# An antibody Fv against a Halorhodospira integrating conjugative element protein

The surface this antibody covers has two parts: a helical face that runs from charged to hydrophobic, and a neighboring patch of strands and loops. It belongs to a TIGR03757 family integrating conjugative element protein from Halorhodospira. All structures and changes in binding described here are predictions, and none has been measured.

Target sequence: MMRRCLPPLLLITLAPLVAWADQRIEVFVADEKTETKARQAASSQAAIYRVDQVQQRLRALESQLPDDPDEALDQARRSLNEAEKQRLEEALRAVALAVGLGIDQVPAVVIDRAAVVYGTTDPGEARQYLREAKDVP

Starting Fv: VH: EVQLVQSGAEVKKPGSSVKVSCKASGYTFTNYFMNWVRQAPGQGLEWMGEIVVKLGFAFYAQKFQGRVTITADKSTSTAYMELSSLRSEDTAVYYCARGDSYYDPYAGYGYWGQGTTVTVSS VL: DIQMTQSPSSLSASVGDRVTITCRISENVVFFLAWYQQKPGKAPKLLIYAVDTLADGVPSRFSGSGSGTDFTLTISSLQPEDFATYYCQHSYRFPFTFGQGTKLEIK

Backbone model:
């Protein structure tokens, strides 16, 4: 299970030393500003997810949508063009992933889905934080 | 052991619907996403959609949106794919495949159902 | 949609040969890349996931490499049972797509 890490708290579940594995980095953010910071800090090997986009995209369709969330999603899917539908579907999946991982704060850097570091968008900073925690006796 | 067992082959007329089932065993059904992939005779693999079983959210390739419905029944550990308004080009083998999870991330489709042949005859 | 092109579309090789199959992808898929083997009449079998992670029970002669948009499946010493069609797949953005396949024939 993935452990929560809150600033200034670091929850480390250090994976056993895997001498050959590259870490898989996923970054969860809730606005364009932190998304931009994550992209500037990330190599091409970090996945970046926006978790605020479902609400934003539904609100952009005006308040004419049904109150029931499932009906609202169905109506939005029927009224969107193909590109907009794809973006909504991806936004929904990003939220589903964050919920299932127990991500309850952003920004969050998730490493190999074994550790989470909150309060940063920078994978390098998150890795450094994990190394320093590993070195503590 | 992980197993995905699908419902049997079906012969359908154009314009009808088919619903294929995929019963999962040997693992916690809600911990993994379920995917549906089809393969027309002599053709490659085509992703149809995915369901996040834990939350009941289904996602579809745009090509099938409006005709496909993917669902899951947690109480029976069974996923379903229903394809409506069938055409001759929907003749294919339909597979369920266990996908990503919260605990075994980035995993490819490590377990597949045996496939369900759906033949749409005109 | 993310386009995935495998090379070659087919090849013949002898037992013991080193075989390389490539997958070129129209967008960066980060590490969401897998390889499958499929034999006639059977469901696909996962070989490699996350670019370079060998799936359980897969012989070590199979390996994956690459990054971003260019990925490679290598069979270091081809065996008779490796006759099959091979597919790459990404799972980064919708729709998740497969390469068109590479048919490997053993001489």
């Amino acid at each position: 299970m993935m452990r929560r890490c809150l600033p200034p708290l670091l929850l480390i579940t250090l994976a056993p030393l895997v001498a050959w594995a590259d870490q898989r980095i996923e970054v969860f953010v809730a606005d364009e500003k932190t998304e931009t910071k994550a992209r500037q800090a990330a190599s091409s090997q970090a996945a970046i997810y926006r978790v605020d986009q479902v609400q934003q995209r539904l609100r952009a369709l005006e308040s004419q949508l049904p109150d029931d969330p499932d009906e609202a999603l169905d109506q939005a899917r029927r009224s969107l063009n193909e590109a907009e539908k794809q973006r909504l579907e991806e936004a929904l999946r990003a939220v589903a992933l964050a919920v299932g991982l127990g991500i309850d704060q952003v920004p969050a850097v998730v490493i190999d889905r074994a550790a989470v570091v909150y309060g940063t968008t920078d994978p390098g900073e998150a890795r450094q934080y994990l190394r320093e925690a590993k070195d503590v006796p | 052991e992980v197993q995905l067992v699908q419902s049997g082959a079906e012969v359908k007329k154009p314009g009808s619907s088919v619903k294929v089932s995929c019963k999962a065993s040997g693992y916690t059904f809600t911990n993994y996403f379920m995917n549906w992939v089809r393969q027309a005779p002599g053709q490659g693999l085509e992703w149809m959609g995915e369901i996040v079983v834990k939350l009941g959210f289904a996602f579809y390739a745009q090509k099938f949106q409006g005709r496909v419905t993917i669902t899951a029944d947690k109480s029976t550990s069974t996923a379903y794919m229903e394809l409506s308004s069938l055409r001759s080009e929907d003749t294919a083998v339909y597979y369920c495949a266990r996908g990503d999870s919260y605990y075994d991330p980035y995993a490819g489709y490590g377990y597949w159902g045996q496939g369900t042949t759906v033949t749409v005859s005109s | 949609d993310i386009q995935m092109t495998q090379s070659p579309s087919s090849l013949s090789a002898s037992v013991g040969d080193r075989v390389t199959i490539t997958c070129r992808i129209s967008e960066n898929v980060v590490f969401f890349l897998a390889w499958y083997q499929q034999k006639p009449g059977k469901a696909p079998k996962l070989l490699i996931y996350a670019v370079d992670t060998l799936a359980d029970g897969v012989p070590s002669r199979f390996s994956g490499s690459g990054s971003g948009t260019d990925f490679t499946l290598t069979i270091s010493s081809l065996q008779p049972e490796d006759f099959a069609t091979y597919y790459c797949q990404h799972s980064y953005r919708f729709p998740f797509t497969f390469g068109q396949g590479t048919k490997l024939e053993i001489k």

Numbering is sequential along each chain, rather than following an antibody scheme. Each candidate is built from, and compared with, the parent sequence, meaning the best design so far.

Candidate 1. Heavy-chain F57Y is computed to be about neutral. This CDR-H2 phenylalanine only grazes target Ala96, and tyrosine makes no lasting contact, so the added hydroxyl seems to have little to work with. The parent sequence stays.

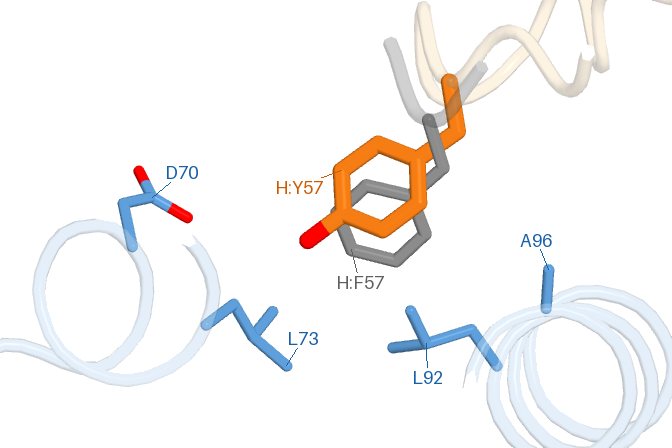
Heavy-chain F57Y near target Leu92 and Ala96, with the old side chain gray, the new one orange and target residues blue. Here and below, any dashes link polar atoms that lie close in one sampled model; a bond that most other predictions lack is treated as absent in the text.

Candidate 2. Heavy-chain F59Q and P105D with light-chain R93K are computed to be strongly unfavorable, and are dropped. In the parent, heavy-chain Phe59 lies against target Glu89, Leu92 and Arg93, heavy-chain Pro105 touches target Arg113, and light-chain Arg93 forms a salt bridge with target Glu90. The candidate cannot be placed reliably on the target. Losing the aromatic face or the rigid proline could matter, but neither change is isolated.

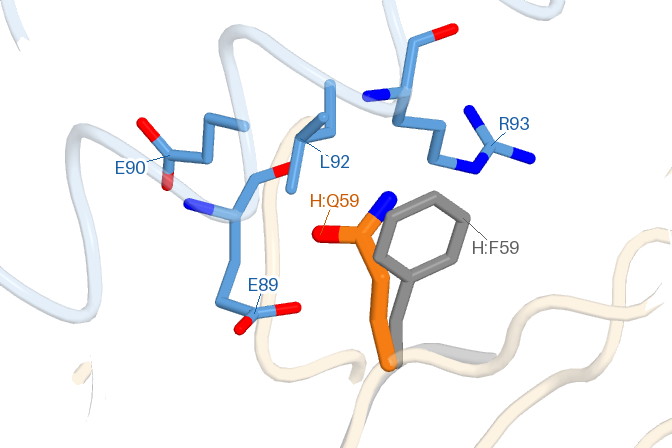
Heavy-chain F59Q, overlaid on the parent's pose, near target Glu89, Leu92 and Arg93.

Candidate 3. Heavy-chain F33Y, F59M and Y102R give a combination computed to be highly unfavorable, with no dependable binding geometry. Heavy-chain Phe33 and Phe59 both rest on target Arg93 in the parent, while heavy-chain Tyr102 covers target Leu97, Gly100 and Leu101. Arginine seems a poor match for that nonpolar patch, though any of the substitutions could be responsible. None is kept.

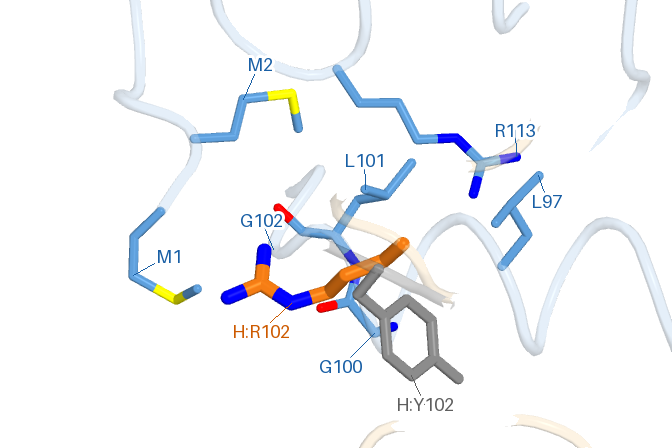
Heavy-chain Y102R, overlaid on the parent's pose, near target Leu97, Gly100, Leu101 and Arg113.

Candidate 4. Heavy-chain F33I with light-chain Y92N is computed to be very unfavorable, so the parent stands. Isoleucine removes the CDR-H1 ring that meets target Arg93, and asparagine replaces a CDR-L3 ring that just reaches target Ala47. No convincing complex emerges, leaving it unclear which ring matters more.

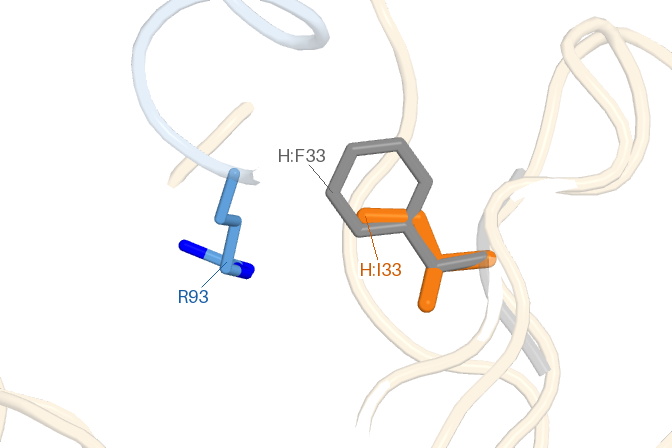
Heavy-chain F33I, overlaid on the parent's pose, beside target Arg93.

Candidate 5. Heavy-chain Y103N with light-chain F94L is computed to be favorable and becomes the parent sequence. The asparagine gives up the tyrosine's contact with target Met1. The leucine still fits against target Glu89, Glu90 and Arg93, keeping a backbone hydrogen bond to target Gln86 but losing one to Glu90. Heavy-chain Gln62 now reaches target Lys85, while other contacts lapse, including the salt bridge from heavy-chain Asp100 to target Arg93. These contacts do not readily explain the gain.

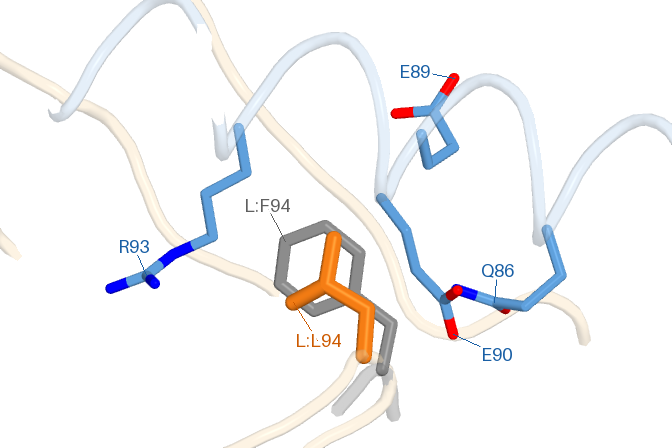
Light-chain F94L beside target Gln86, Glu89, Glu90 and Arg93.

Candidate 6. Heavy-chain S101I and Y102E with light-chain V30L are computed to be unfavorable and are discarded. The backbone hydrogen bond from heavy-chain position 101 to target Arg113 disappears, and glutamate only skims the hydrophobic patch that tyrosine covered. The CDR-L1 leucine keeps target Gln45 but trades Ala46 for Ala47, and the whole antibody shifts. A weakened CDR-H3 grip is one plausible cause.

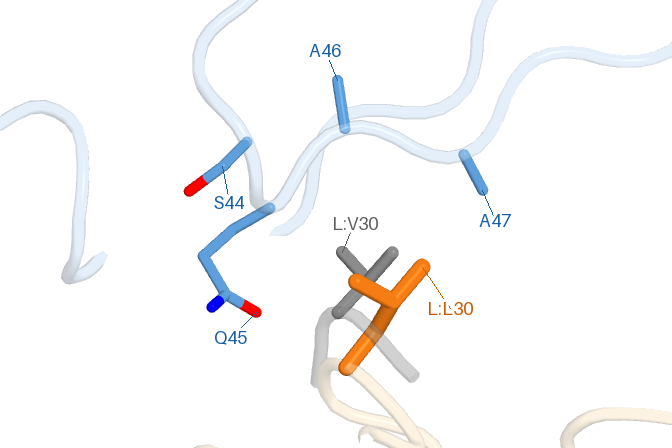
Light-chain V30L beside target Gln45, Ala46 and Ala47.

Candidate 7. On its own, heavy-chain E50R is computed to be strongly unfavorable, and no credible pose is found. The CDR-H2 glutamate forms a salt bridge with target Arg93. Reversing its charge probably turns attraction into repulsion, while adding bulk. The glutamate is retained.

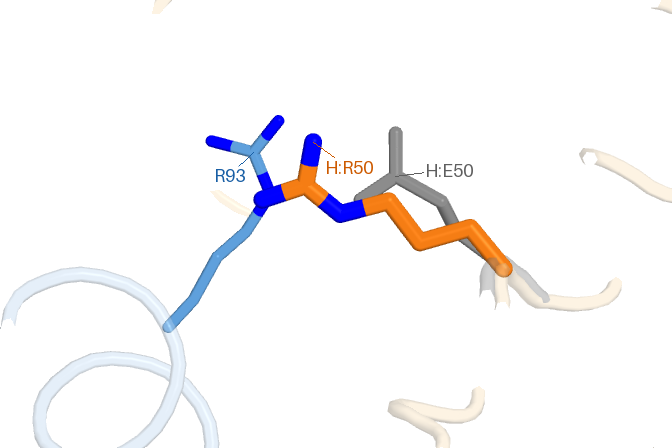
Heavy-chain E50R, overlaid on the parent's pose, beside target Arg93.

Candidate 8. Heavy-chain S101T is computed to be unfavorable, so serine remains. Threonine loses the backbone hydrogen bond to target Arg113 and finds no stable contact in its place. Like the isoleucine in candidate 6, it branches at the beta carbon, which may disturb the local shape of CDR-H3. A side chain can thus matter even where the backbone makes the contact.

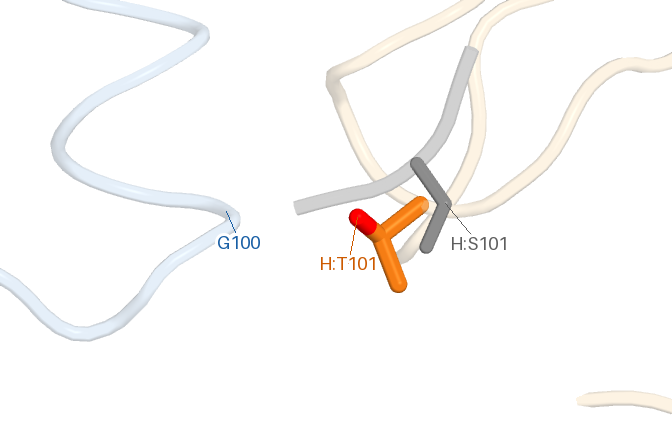
Heavy-chain S101T near target Gly100, with the parent overlaid on the new pose.

Candidate 9. Together, heavy-chain L55V and light-chain F31W and V51A are computed to be favorable, and all enter the parent sequence. The smaller heavy-chain valine still meets target Ala96 and Val99. The tryptophan lies against target Arg24, where phenylalanine touched both Arg24 and Ile25, and light-chain position 51 makes no regular contact either way. Elsewhere, light-chain Tyr92 gains a hydrogen bond to the backbone of target Ile48 and settles against target Tyr49. Better seating of the light chain may explain the result, but no single substitution can be credited.

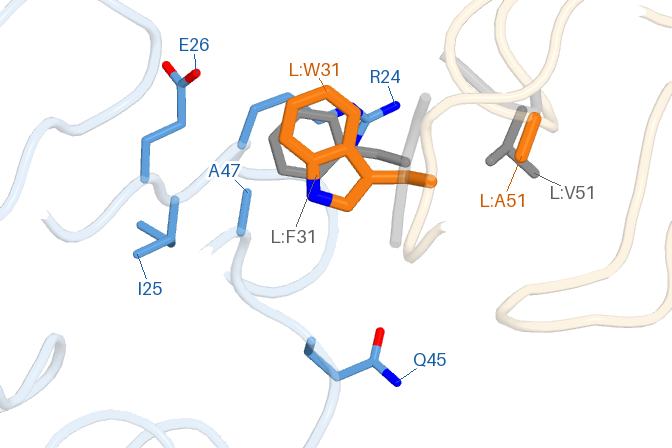
Light-chain F31W and V51A, with target Arg24, Ile25, Glu26, Gln45 and Ala47.

Candidate 10. Heavy-chain N103R with light-chain D52Q and L94G is computed to be markedly unfavorable and is not adopted. The arginine brings positive charge close to target Arg113. The glutamine gives up the aspartate's salt bridge with target Arg24. Glycine keeps the backbone hydrogen bond to target Gln86 but has no side chain to lay against Glu89, Glu90 and Arg93 of the target helix. Each could contribute.

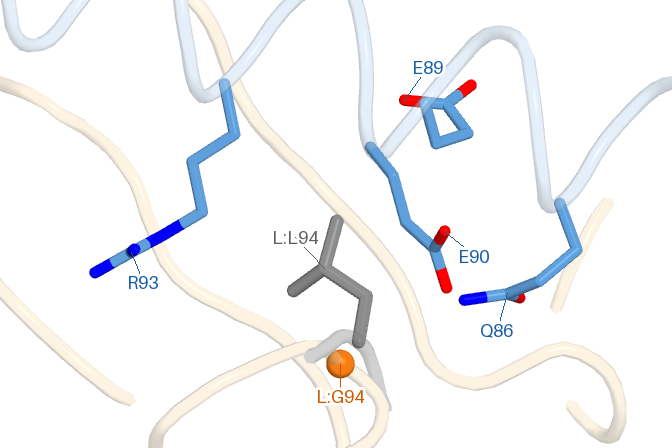
Light-chain L94G beside target Gln86, Glu89, Glu90 and Arg93.

Candidate 11. Heavy-chain Y102F is computed to be favorable and is carried forward. In this parent the tyrosine touches target Gly100 and Leu101, whereas phenylalanine also reaches Leu97. Heavy-chain Tyr106 gains a hydrogen bond to the backbone of target Arg24. Removing the hydroxyl likely suits the nonpolar patch, consistent with the losses in candidates that put arginine or glutamate here.

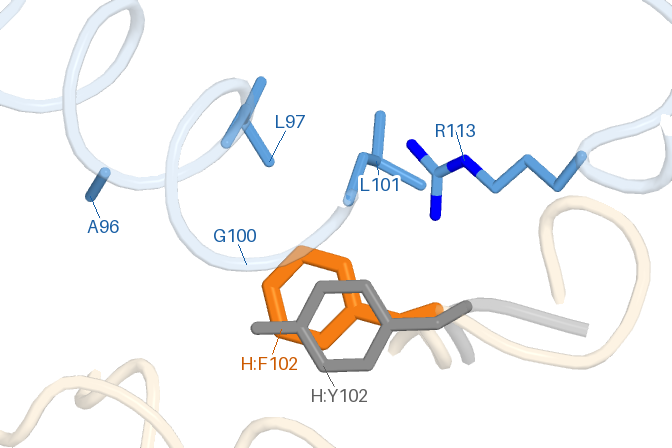
Heavy-chain Y102F beside target Leu97, Gly100 and Leu101.

Candidate 12. Heavy-chain F102Y with light-chain A50Y is computed to be strongly unfavorable, leaving the parent unchanged. Restoring the hydroxyl undoes the contacts just gained. In CDR-L2, tyrosine presses against target Arg24 and loses the backbone hydrogen bond that alanine made to it. The penalty looks larger than the reversal alone would explain, suggesting that light-chain position 50 has little room for a ring.

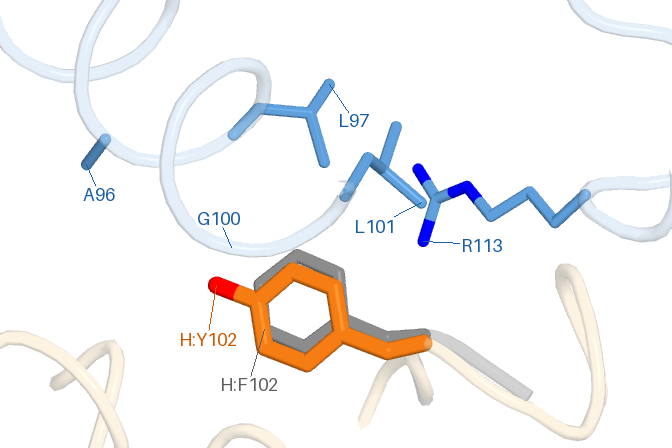
Heavy-chain F102Y beside target Leu97, Gly100 and Leu101.

Candidate 13. Pairing heavy-chain E50R with F57Y is computed to be highly unfavorable, and both are rejected. The model cannot settle on a binding arrangement. Since F57Y alone was about neutral and E50R alone was very costly, the likely cause is the broken salt bridge to target Arg93.

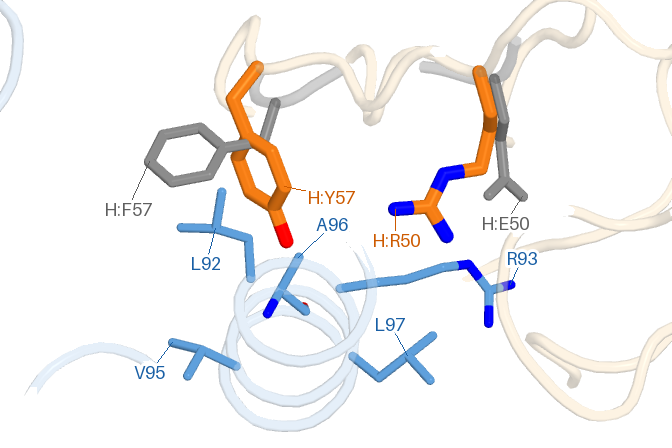
Heavy-chain E50R and F57Y, overlaid on the parent's pose, near target Leu92, Arg93 and Ala96.

Candidate 14. Heavy-chain D100L with light-chain V30L is computed to be unfavorable and is set aside. The CDR-H3 leucine touches target Arg93 but cannot replace the aspartate's salt bridge with target Arg113. The light-chain leucine again trades target Ala46 for Ala47. The antibody shifts, and heavy-chain Glu50 loses target Arg93 and approaches the like-charged target Glu89. Both candidates containing V30L move, but it is never tested alone.

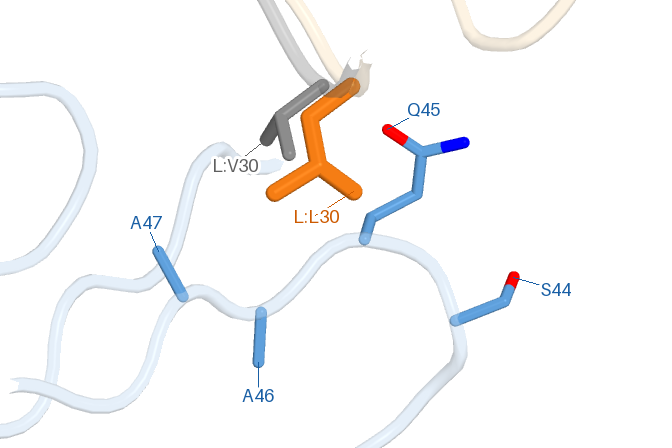
Light-chain V30L near target Gln45, Ala46 and Ala47, with the parent overlaid on the new pose.

The best design is candidate 11, carrying heavy-chain L55V, Y102F and Y103N and light-chain F31W, V51A and F94L. It is predicted to be far more favorable than the starting Fv, with moderate confidence in the modelled interface.

Final Fv: VH: EVQLVQSGAEVKKPGSSVKVSCKASGYTFTNYFMNWVRQAPGQGLEWMGEIVVKVGFAFYAQKFQGRVTITADKSTSTAYMELSSLRSEDTAVYYCARGDSFNDPYAGYGYWGQGTTVTVSS VL: DIQMTQSPSSLSASVGDRVTITCRISENVVWFLAWYQQKPGKAPKLLIYAADTLADGVPSRFSGSGSGTDFTLTISSLQPEDFATYYCQHSYRLPFTFGQGTKLEIK

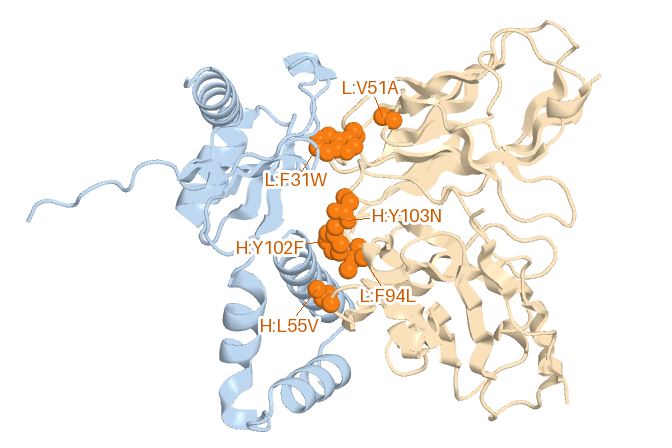
The final complex, with the target pale blue, the binder pale orange and side chains that differ from the start as orange spheres.

For this target, the predictions favor acidic partners for its arginines: heavy-chain Glu50 for target Arg93 and, on less direct evidence, heavy-chain Asp100 for target Arg113 and light-chain Asp52 for target Arg24. They favor a nonpolar ring at heavy-chain 102 over target Leu97, Gly100 and Leu101, with a small serine at heavy-chain 101. Evidence from combined substitutions also supports aromatics at heavy-chain 33 and 59 and light-chain 92, leucine at light-chain 94 against the helix, and a small residue at light-chain 50. The predictions argue against positive charge facing target Arg93, charge on the hydrophobic patch, and beta-branching at heavy-chain 101.